Interviewer: The target is a carrier domain-containing protein from Bordetella genomosp. 5: MGAPYRGSSAEAVFFVMSDIPTSDAVRHRIAALLEAEFGISAAALLADTAFTEIDSKFDSLALLEVQFLLEAEYKIEFPTMQPGDVLPVNVSELAAIVLERMQAHG

The starting binder is a nanobody, numbered sequentially along its chain: QVQLVESGGGLVQAGGSLRLSCAASGITDSIRVVGWYRQAPGKERELVAGISLSGDRTYYADSVKGRFTISRDNAKNTVYLQMNSLKPEDTAVYYCAARIPGEVLKSYWGQGTQVTVSS

Predicted complex (target, then binder):
Amino acid sequence: MGAPYRGSSAEAVFFVMSDIPTSDAVRHRIAALLEAEFGISAAALLADTAFTEIDSKFDSLALLEVQFLLEAEYKIEFPTMQPGDVLPVNVSELAAIVLERMQAHG
Amino acid sequence: QVQLVESGGGLVQAGGSLRLSCAASGITDSIRVVGWYRQAPGKERELVAGISLSGDRTYYADSVKGRFTISRDNAKNTVYLQMNSLKPEDTAVYYCAARIPGEVLKSYWGQGTQVTVSS
């Protein structure tokens, strides 16, 4: 077991910074993950182009799969979809949900 | 590879019920989501319901919410669609589709099963 750096709570500060990313960091991670998993353009995703405009095959089933991936990535739970709920249409909307769930969890 | 076989379609009177089955075989441990789609004559195929097999999460189109229930039996590698309170508007060919990791927007599709709801 190594001693922490000079500051008190160095491990606590590192842990907090590791668990709560910025909005931009989440957007970039989502874009990279979706490009890797689905082959869609990270540049278009980061420009907040609607998912269906990038690829018309990216429907609500693909979004369900994305929710699964992000739950594993960020250790969060997406809300259960209810009738009339608005699905996220682009990366920024998806990142906002991820951040909301991470912040609500602590 | 994954192979999907739908069953359980048929002719039913309005207000009736049917249960569709989507049996998966092959390399099924990679399946992340399964969806039920339907296509009525002259219309585009539409997603009706979906289920995430790892997270137990579901999706329903507004037109079927409260009437249809998607579920799974992992021991049988089978996904079900329980369709209650059927309406003539539900008449369509129903297809199941599965998605696996690393396949670029590729779905594996079954052959489809006809559901006909008479008034």
């Amino acid at each position: 077991m190594g001693a922490p750096y000079r500051g008190s709570s160095a491990e606590a500060v590192f842990f907090v910074m590791s668990d709560i990313p910025t909005s931009d960091a989440v957007r970039h991670r989502i874009a990279a993950l979706l490009e890797a998993e689905f082959g869609i353009s990270a540049a278009a995703l980061l420009a907040d182009t609607a998912f269906t405009e990038i690829d018309s095959k990216f429907d609500s089933l693909a979004l369900l799969e994305v929710q699964f991936l992000l739950e594993a990535e960020y250790k969060i739970e997406f809300p259960t979809m209810q009738p009339g709920d608005v699905l996220p249409v682009n990366v920024s909307e998806l990142a906002a949900i991820v951040l909301e769930r991470m912040q609500a969890h602590g | 590879q994954v192979q999907l076989v739908e069953s359980g379609g048929g002719l039913v009177q309005a207000g009736g019920s049917l249960r569709l089955s989507c049996a998966a075989s092959g390399i099924t441990d990679s399946i992340r989501v399964v969806g039920w789609y339907r296509q009525a004559p002259g219309k585009e195929r539409e997603l009706v319901a979906g289920i995430s097999l790892s997270g137990d999460r579901t999706y329903y189109a507004d037109s079927v919410k409260g009437r249809f229930t998607i579920s799974r039996d992992n021991a049988k590698n089978t996904v079900y669609l329980q369709m209650n309170s059927l309406k003539p508007e539900d008449t369509a060919v129903y297809y199941c589709a599965a998605r696996i990791p690393g396949e670029v927007l590729k779905s594996y599709w079954g052959q489809g099963t006809q559901v006909t709801v008479s008034s």

How does it sit?

Designer: It covers the target's helix around L61 to F68. Binder R32 and R99 form salt bridges with target E65, R57 pairs with target E71, and binder L105 rests against target F38 and F58. All structures and binding effects here are computed predictions, not measurements.

Interviewer: What does P101→R in the binder's CDR3 do?

Designer: Predicted affinity stays about level, so the start remains the incumbent, our best design so far. The proline only grazes target E37, and the arginine finds no lasting partner.

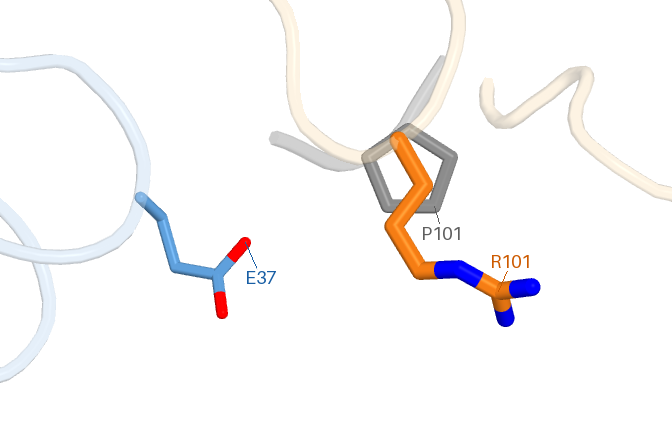
P101→R near target E37, with the old side chain gray, the new one orange and the target blue. Dashes in these pictures mark polar contacts in a single prediction; the text goes by what most predictions agree on, which may be fewer bonds.

Interviewer: And R32→L in CDR1 with G50→P in CDR2?

Designer: The modelled interaction gets far weaker, with no reliable placement of the binder. Leucine cannot replace R32's salt bridges to target E37 and E65, and proline may strain the strand beside target L61 and L64. Either could be responsible.

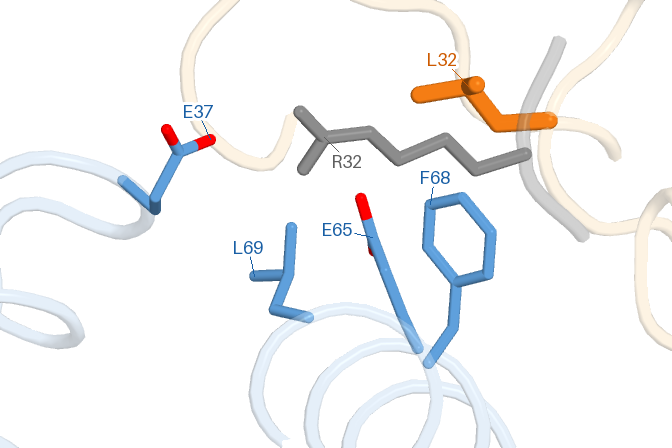
R32→L overlaid on the earlier pose, with target E37, E65, F68 and L69.

Interviewer: What about G35→H in CDR1 with G50→E?

Designer: Predicted affinity falls sharply, and again no dependable pose emerges. Both glycines lightly touch target L61, so bulky polar replacements may crowd that leucine.

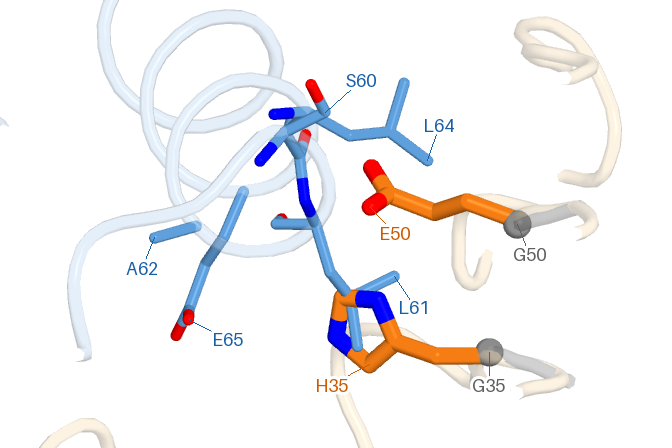
G35→H and G50→E overlaid on the earlier pose, near target L61 and L64.

Interviewer: G50→H alone?

Designer: It is predicted to impair binding severely. This single change leaves the pose uncertain, suggesting that target L61 and L64 need the space glycine leaves.

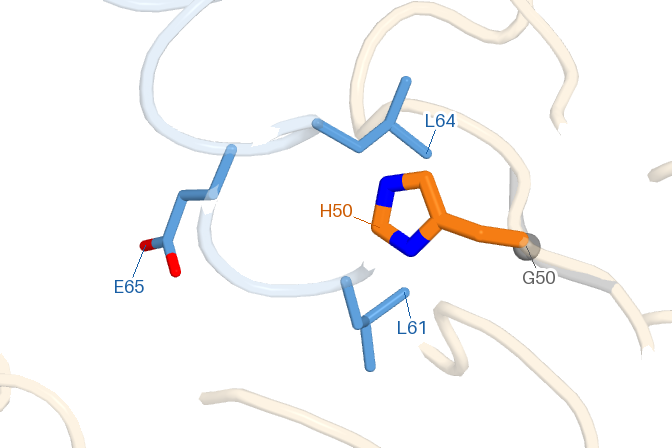
G50→H overlaid on the earlier pose, with target L61, L64 and E65.

Interviewer: How about R32→F with S54→G in CDR2?

Designer: The modelled interaction is about as strong, and the incumbent stays. Both positions lose their steady contacts, including R32's salt bridges and S54's contact with target F68. Binder Y59 now meets F68, and binder D62 reaches target T80 and Q82, which may compensate.

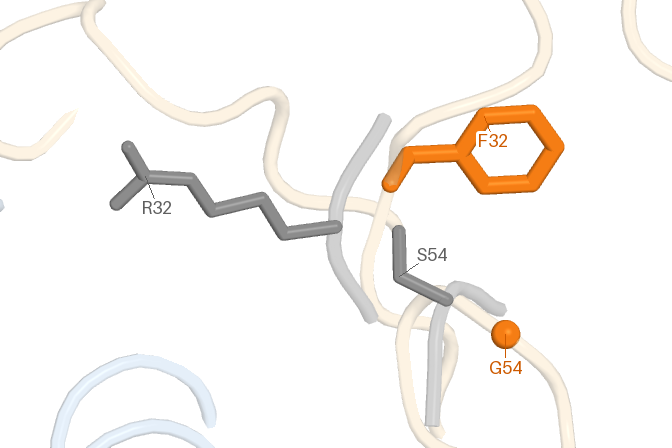
R32→F and S54→G, with the old binder overlaid on the new pose and no target residue close enough to draw.

Interviewer: And R32→Y with S52→W in CDR2?

Designer: Predicted affinity drops steeply, and the binder cannot be placed with confidence. Tryptophan may be too large where serine lies against target L64, though the change at 32 could contribute.

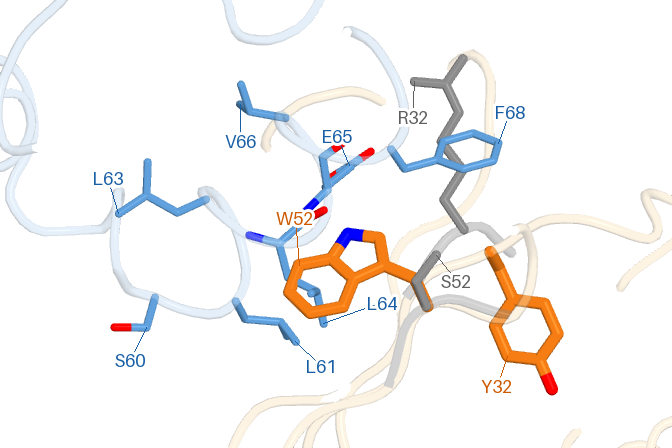
R32→Y and S52→W overlaid on the earlier pose, near target L64, E65 and F68.

Interviewer: What does G35→M do?

Designer: It makes the modelled interaction much weaker, leaving no trustworthy pose. Even a flexible, hydrophobic replacement fares badly beside target L61, so the likely problem is size.

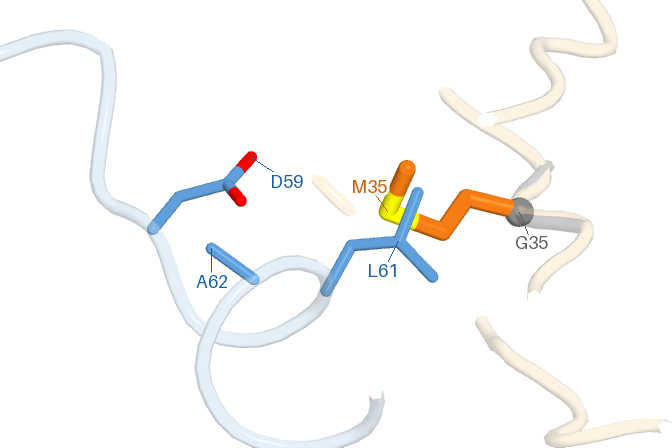
G35→M overlaid on the earlier pose, with target D59, L61 and A62.

Interviewer: G50→W with L105→K in CDR3?

Designer: The pair is predicted to impair binding greatly, with no settled pose. Tryptophan fills the space at 50, while lysine puts a charge where leucine meets target F38 and F58. Both are plausible causes.

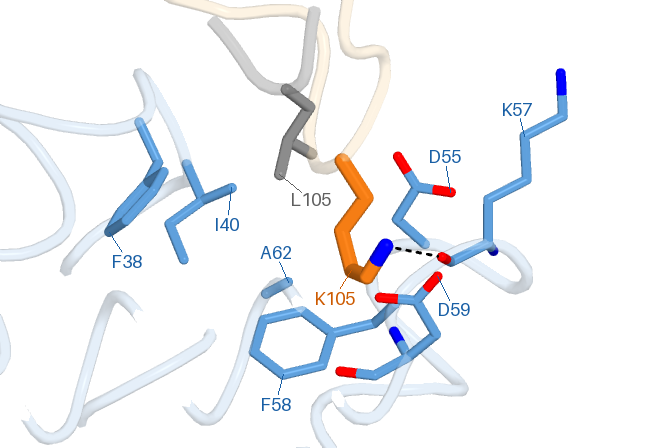
L105→K with target F38, D55, K57 and F58.

Interviewer: What happens with Y59→K in CDR2?

Designer: Predicted affinity rises sharply, and this variant becomes the incumbent. The tyrosine lies against target S60. In a shifted pose, the lysine runs along target L64, F68 and T80, forms a salt bridge with E71 and hydrogen-bonds to the F78 backbone. Its hydrocarbon stem and charged tip seem to suit a hydrophobic patch with an acidic edge. The backbone of binder Y60 also gains a hydrogen bond to target T80.

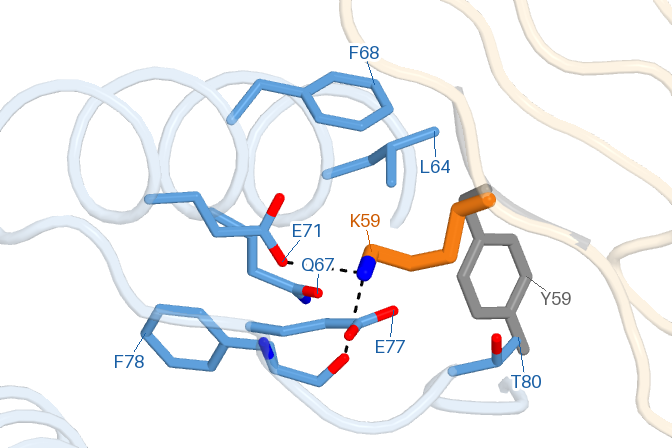
Y59→K, with the old binder overlaid on the new pose, near target L64, F68, E71, F78 and T80.

Interviewer: Building on that, S52→T?

Designer: The modelled interaction gets weaker. Both side chains contact target F68, and binder Y37 even gains a hydrogen bond to the target's L61 backbone, so the contacts do not explain the decline.

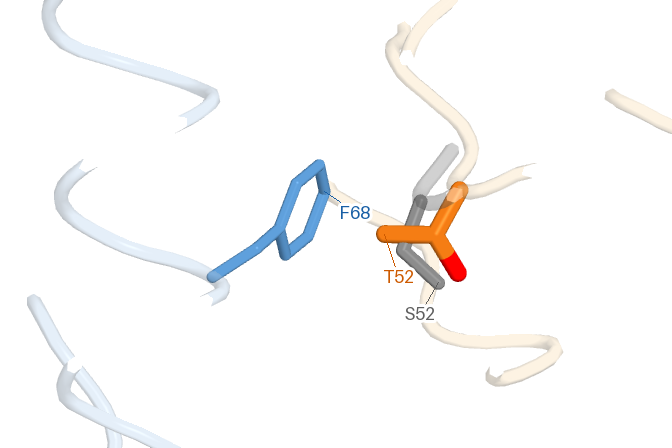
S52→T beside target F68.

Interviewer: And R99→Y with V104→K, both in CDR3?

Designer: Predicted affinity falls. Tyrosine keeps contact with target F38, L61 and E65 but gives up the E65 salt bridge, a plausible cost. Position 104 stays at the fringe with either residue, though its share cannot be separated.

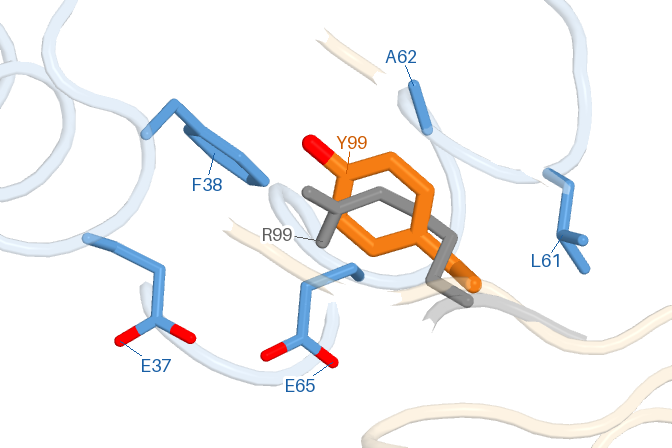
R99→Y with target F38, L61, A62 and E65.

Interviewer: What about V104→G with L105→V?

Designer: Together they are predicted to improve binding, and both join the incumbent. Valine at 105 keeps leucine's contacts with target F38, D55, K57 and F58, while G104 just brushes F38. Binder Y37 gains a hydrogen bond to the target's L61 backbone, but that also appears in variants predicted to be weaker, so the cause is unclear.

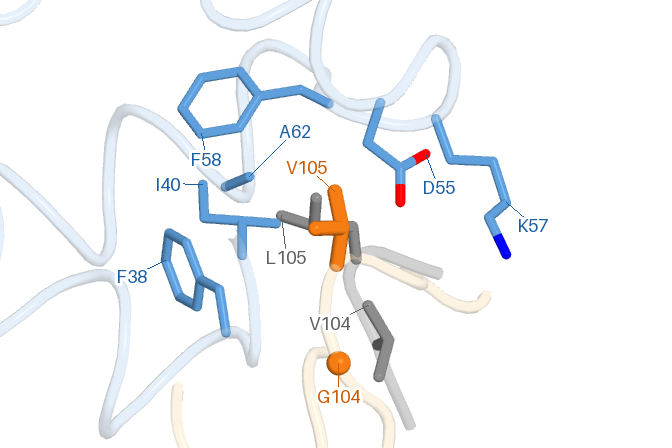
V104→G and L105→V near target F38, D55, K57 and F58.

Interviewer: G35→W with R57→H in CDR2?

Designer: The modelled interaction becomes far weaker. Tryptophan reaches target L61, L64 and F68, but binder V33 loses its hold on the two leucines, perhaps displaced. Histidine trades R57's salt bridge with target E71 for a hydrogen bond, and binder R32 loses its bridge to target E65.

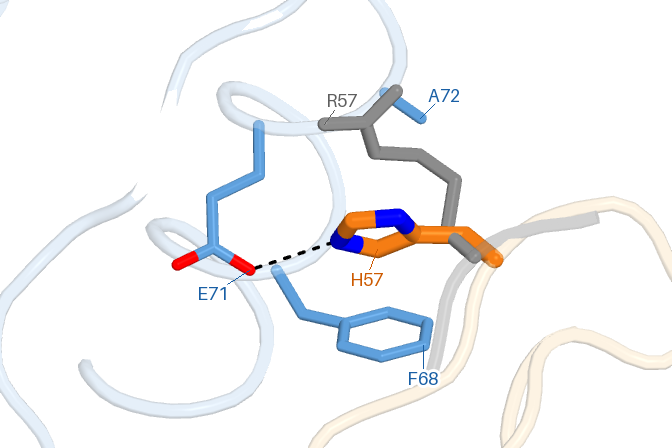
R57→H, with the old binder overlaid on the new pose, near target F68, E71 and A72.

Interviewer: How does T58→V in CDR2 with R99→Y fare?

Designer: It is predicted to impair binding. Position 58 hardly touches target F68 either way, while tyrosine again forfeits the salt bridge to target E65. That repeat suggests the charge at 99 matters, although neither variant isolates it.

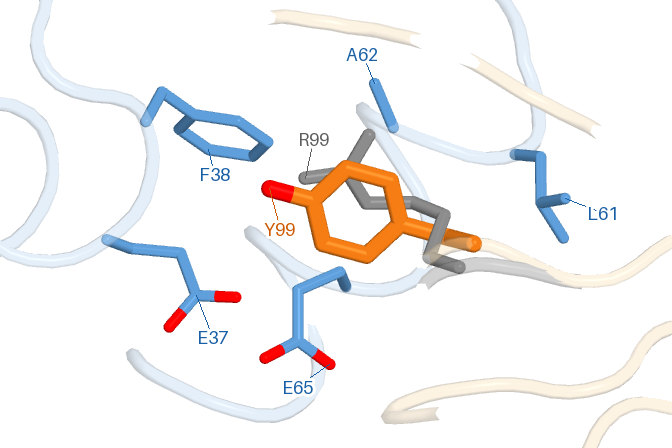
R99→Y near target E37, F38, L61 and E65.

Interviewer: And restoring the original residues with K59→Y and G104→V?

Designer: Predicted affinity falls a long way. The pose shifts, and tyrosine contacts only target L64, losing lysine's bonds to E71 and the F78 backbone. V104 merely skims target D55 and K57. Given the earlier single change at 59, losing lysine is probably the main cost.

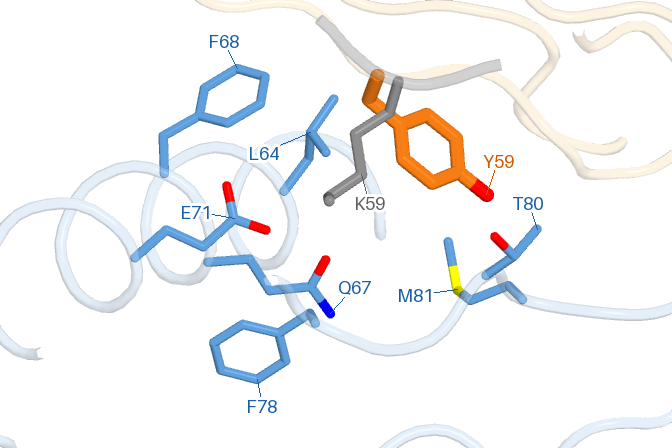
K59→Y with target L64, F68, E71, F78 and T80.

Interviewer: G35→V with R99→W?

Designer: The modelled interaction weakens greatly. Valine presses on target L61, while binder V33 and Y37 lose their contacts with it. Tryptophan covers the same target residues as R99 but cannot form the E65 salt bridge. Crowding and lost charge may both count.

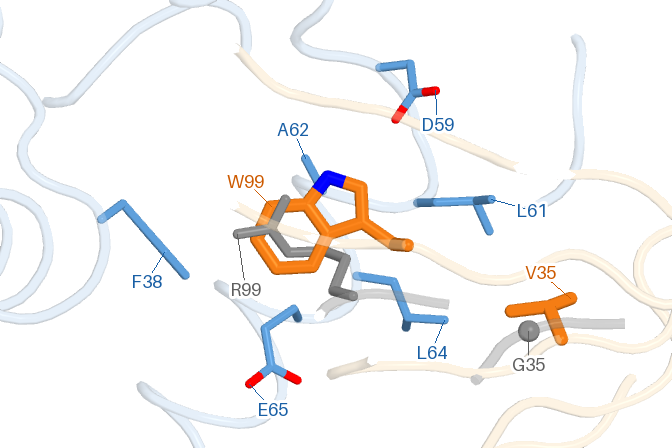
G35→V and R99→W near target F38, L61, A62 and E65.

Interviewer: What about V105→W with S107→P in CDR3?

Designer: Predicted affinity rises, making this variant the incumbent. Tryptophan keeps target F38, D55 and F58 and adds I40, F51 and A62, apparently filling a broad hydrophobic pocket. Proline gives up serine's hydrogen bond to target D59 but may stiffen the loop, so neither change gets sole credit. Binder R32 loses its bridge to target E65.

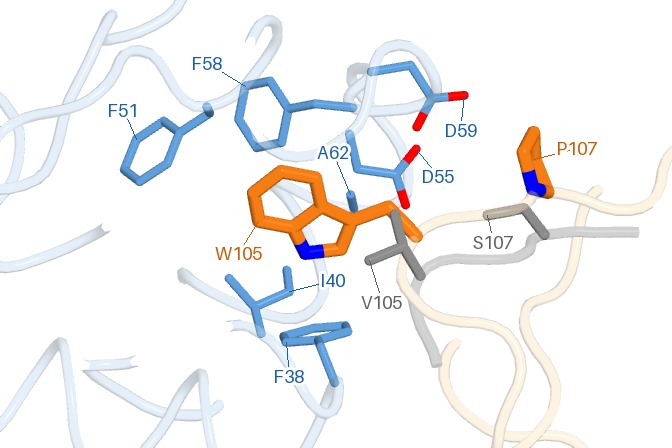
V105→W and S107→P near target F38, I40, F51, F58 and D59.

Interviewer: Which design comes out best overall?

Designer: That one, carrying Y59→K, V104→G, L105→W and S107→P relative to the start. It has a confidently modelled interface and far higher predicted affinity.

Its sequence is: QVQLVESGGGLVQAGGSLRLSCAASGITDSIRVVGWYRQAPGKERELVAGISLSGDRTKYADSVKGRFTISRDNAKNTVYLQMNSLKPEDTAVYYCAARIPGEGWKPYWGQGTQVTVSS

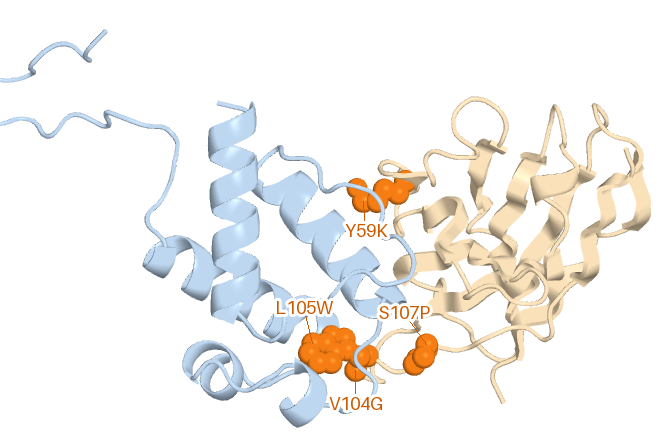
The final complex, with the target pale blue, the binder pale orange and side chains that differ from the start as orange spheres.

Interviewer: So what does this target want from a binder?

Designer: The predictions favor long, positively charged side chains at the acidic edges of its hydrophobic face. The clearest case is binder K59, which crosses target L64 and F68 to reach E71 and the F78 backbone. Binder R57 also pairs with E71, and R99 with E65, while R32 appears more dispensable.

They also favor hydrophobic contact from binder V33 on the central helix, and from position 105 against target F38 and F58, where tryptophan does best in the company of G104 and P107.

Finally, they favor leaving room for target L61 and L64: keep glycine at binder 35 and 50, and serine at 52. Avoid enlarging those residues or trading the charge at 59 or 99 for an aromatic ring, even where a larger side chain promises more contact.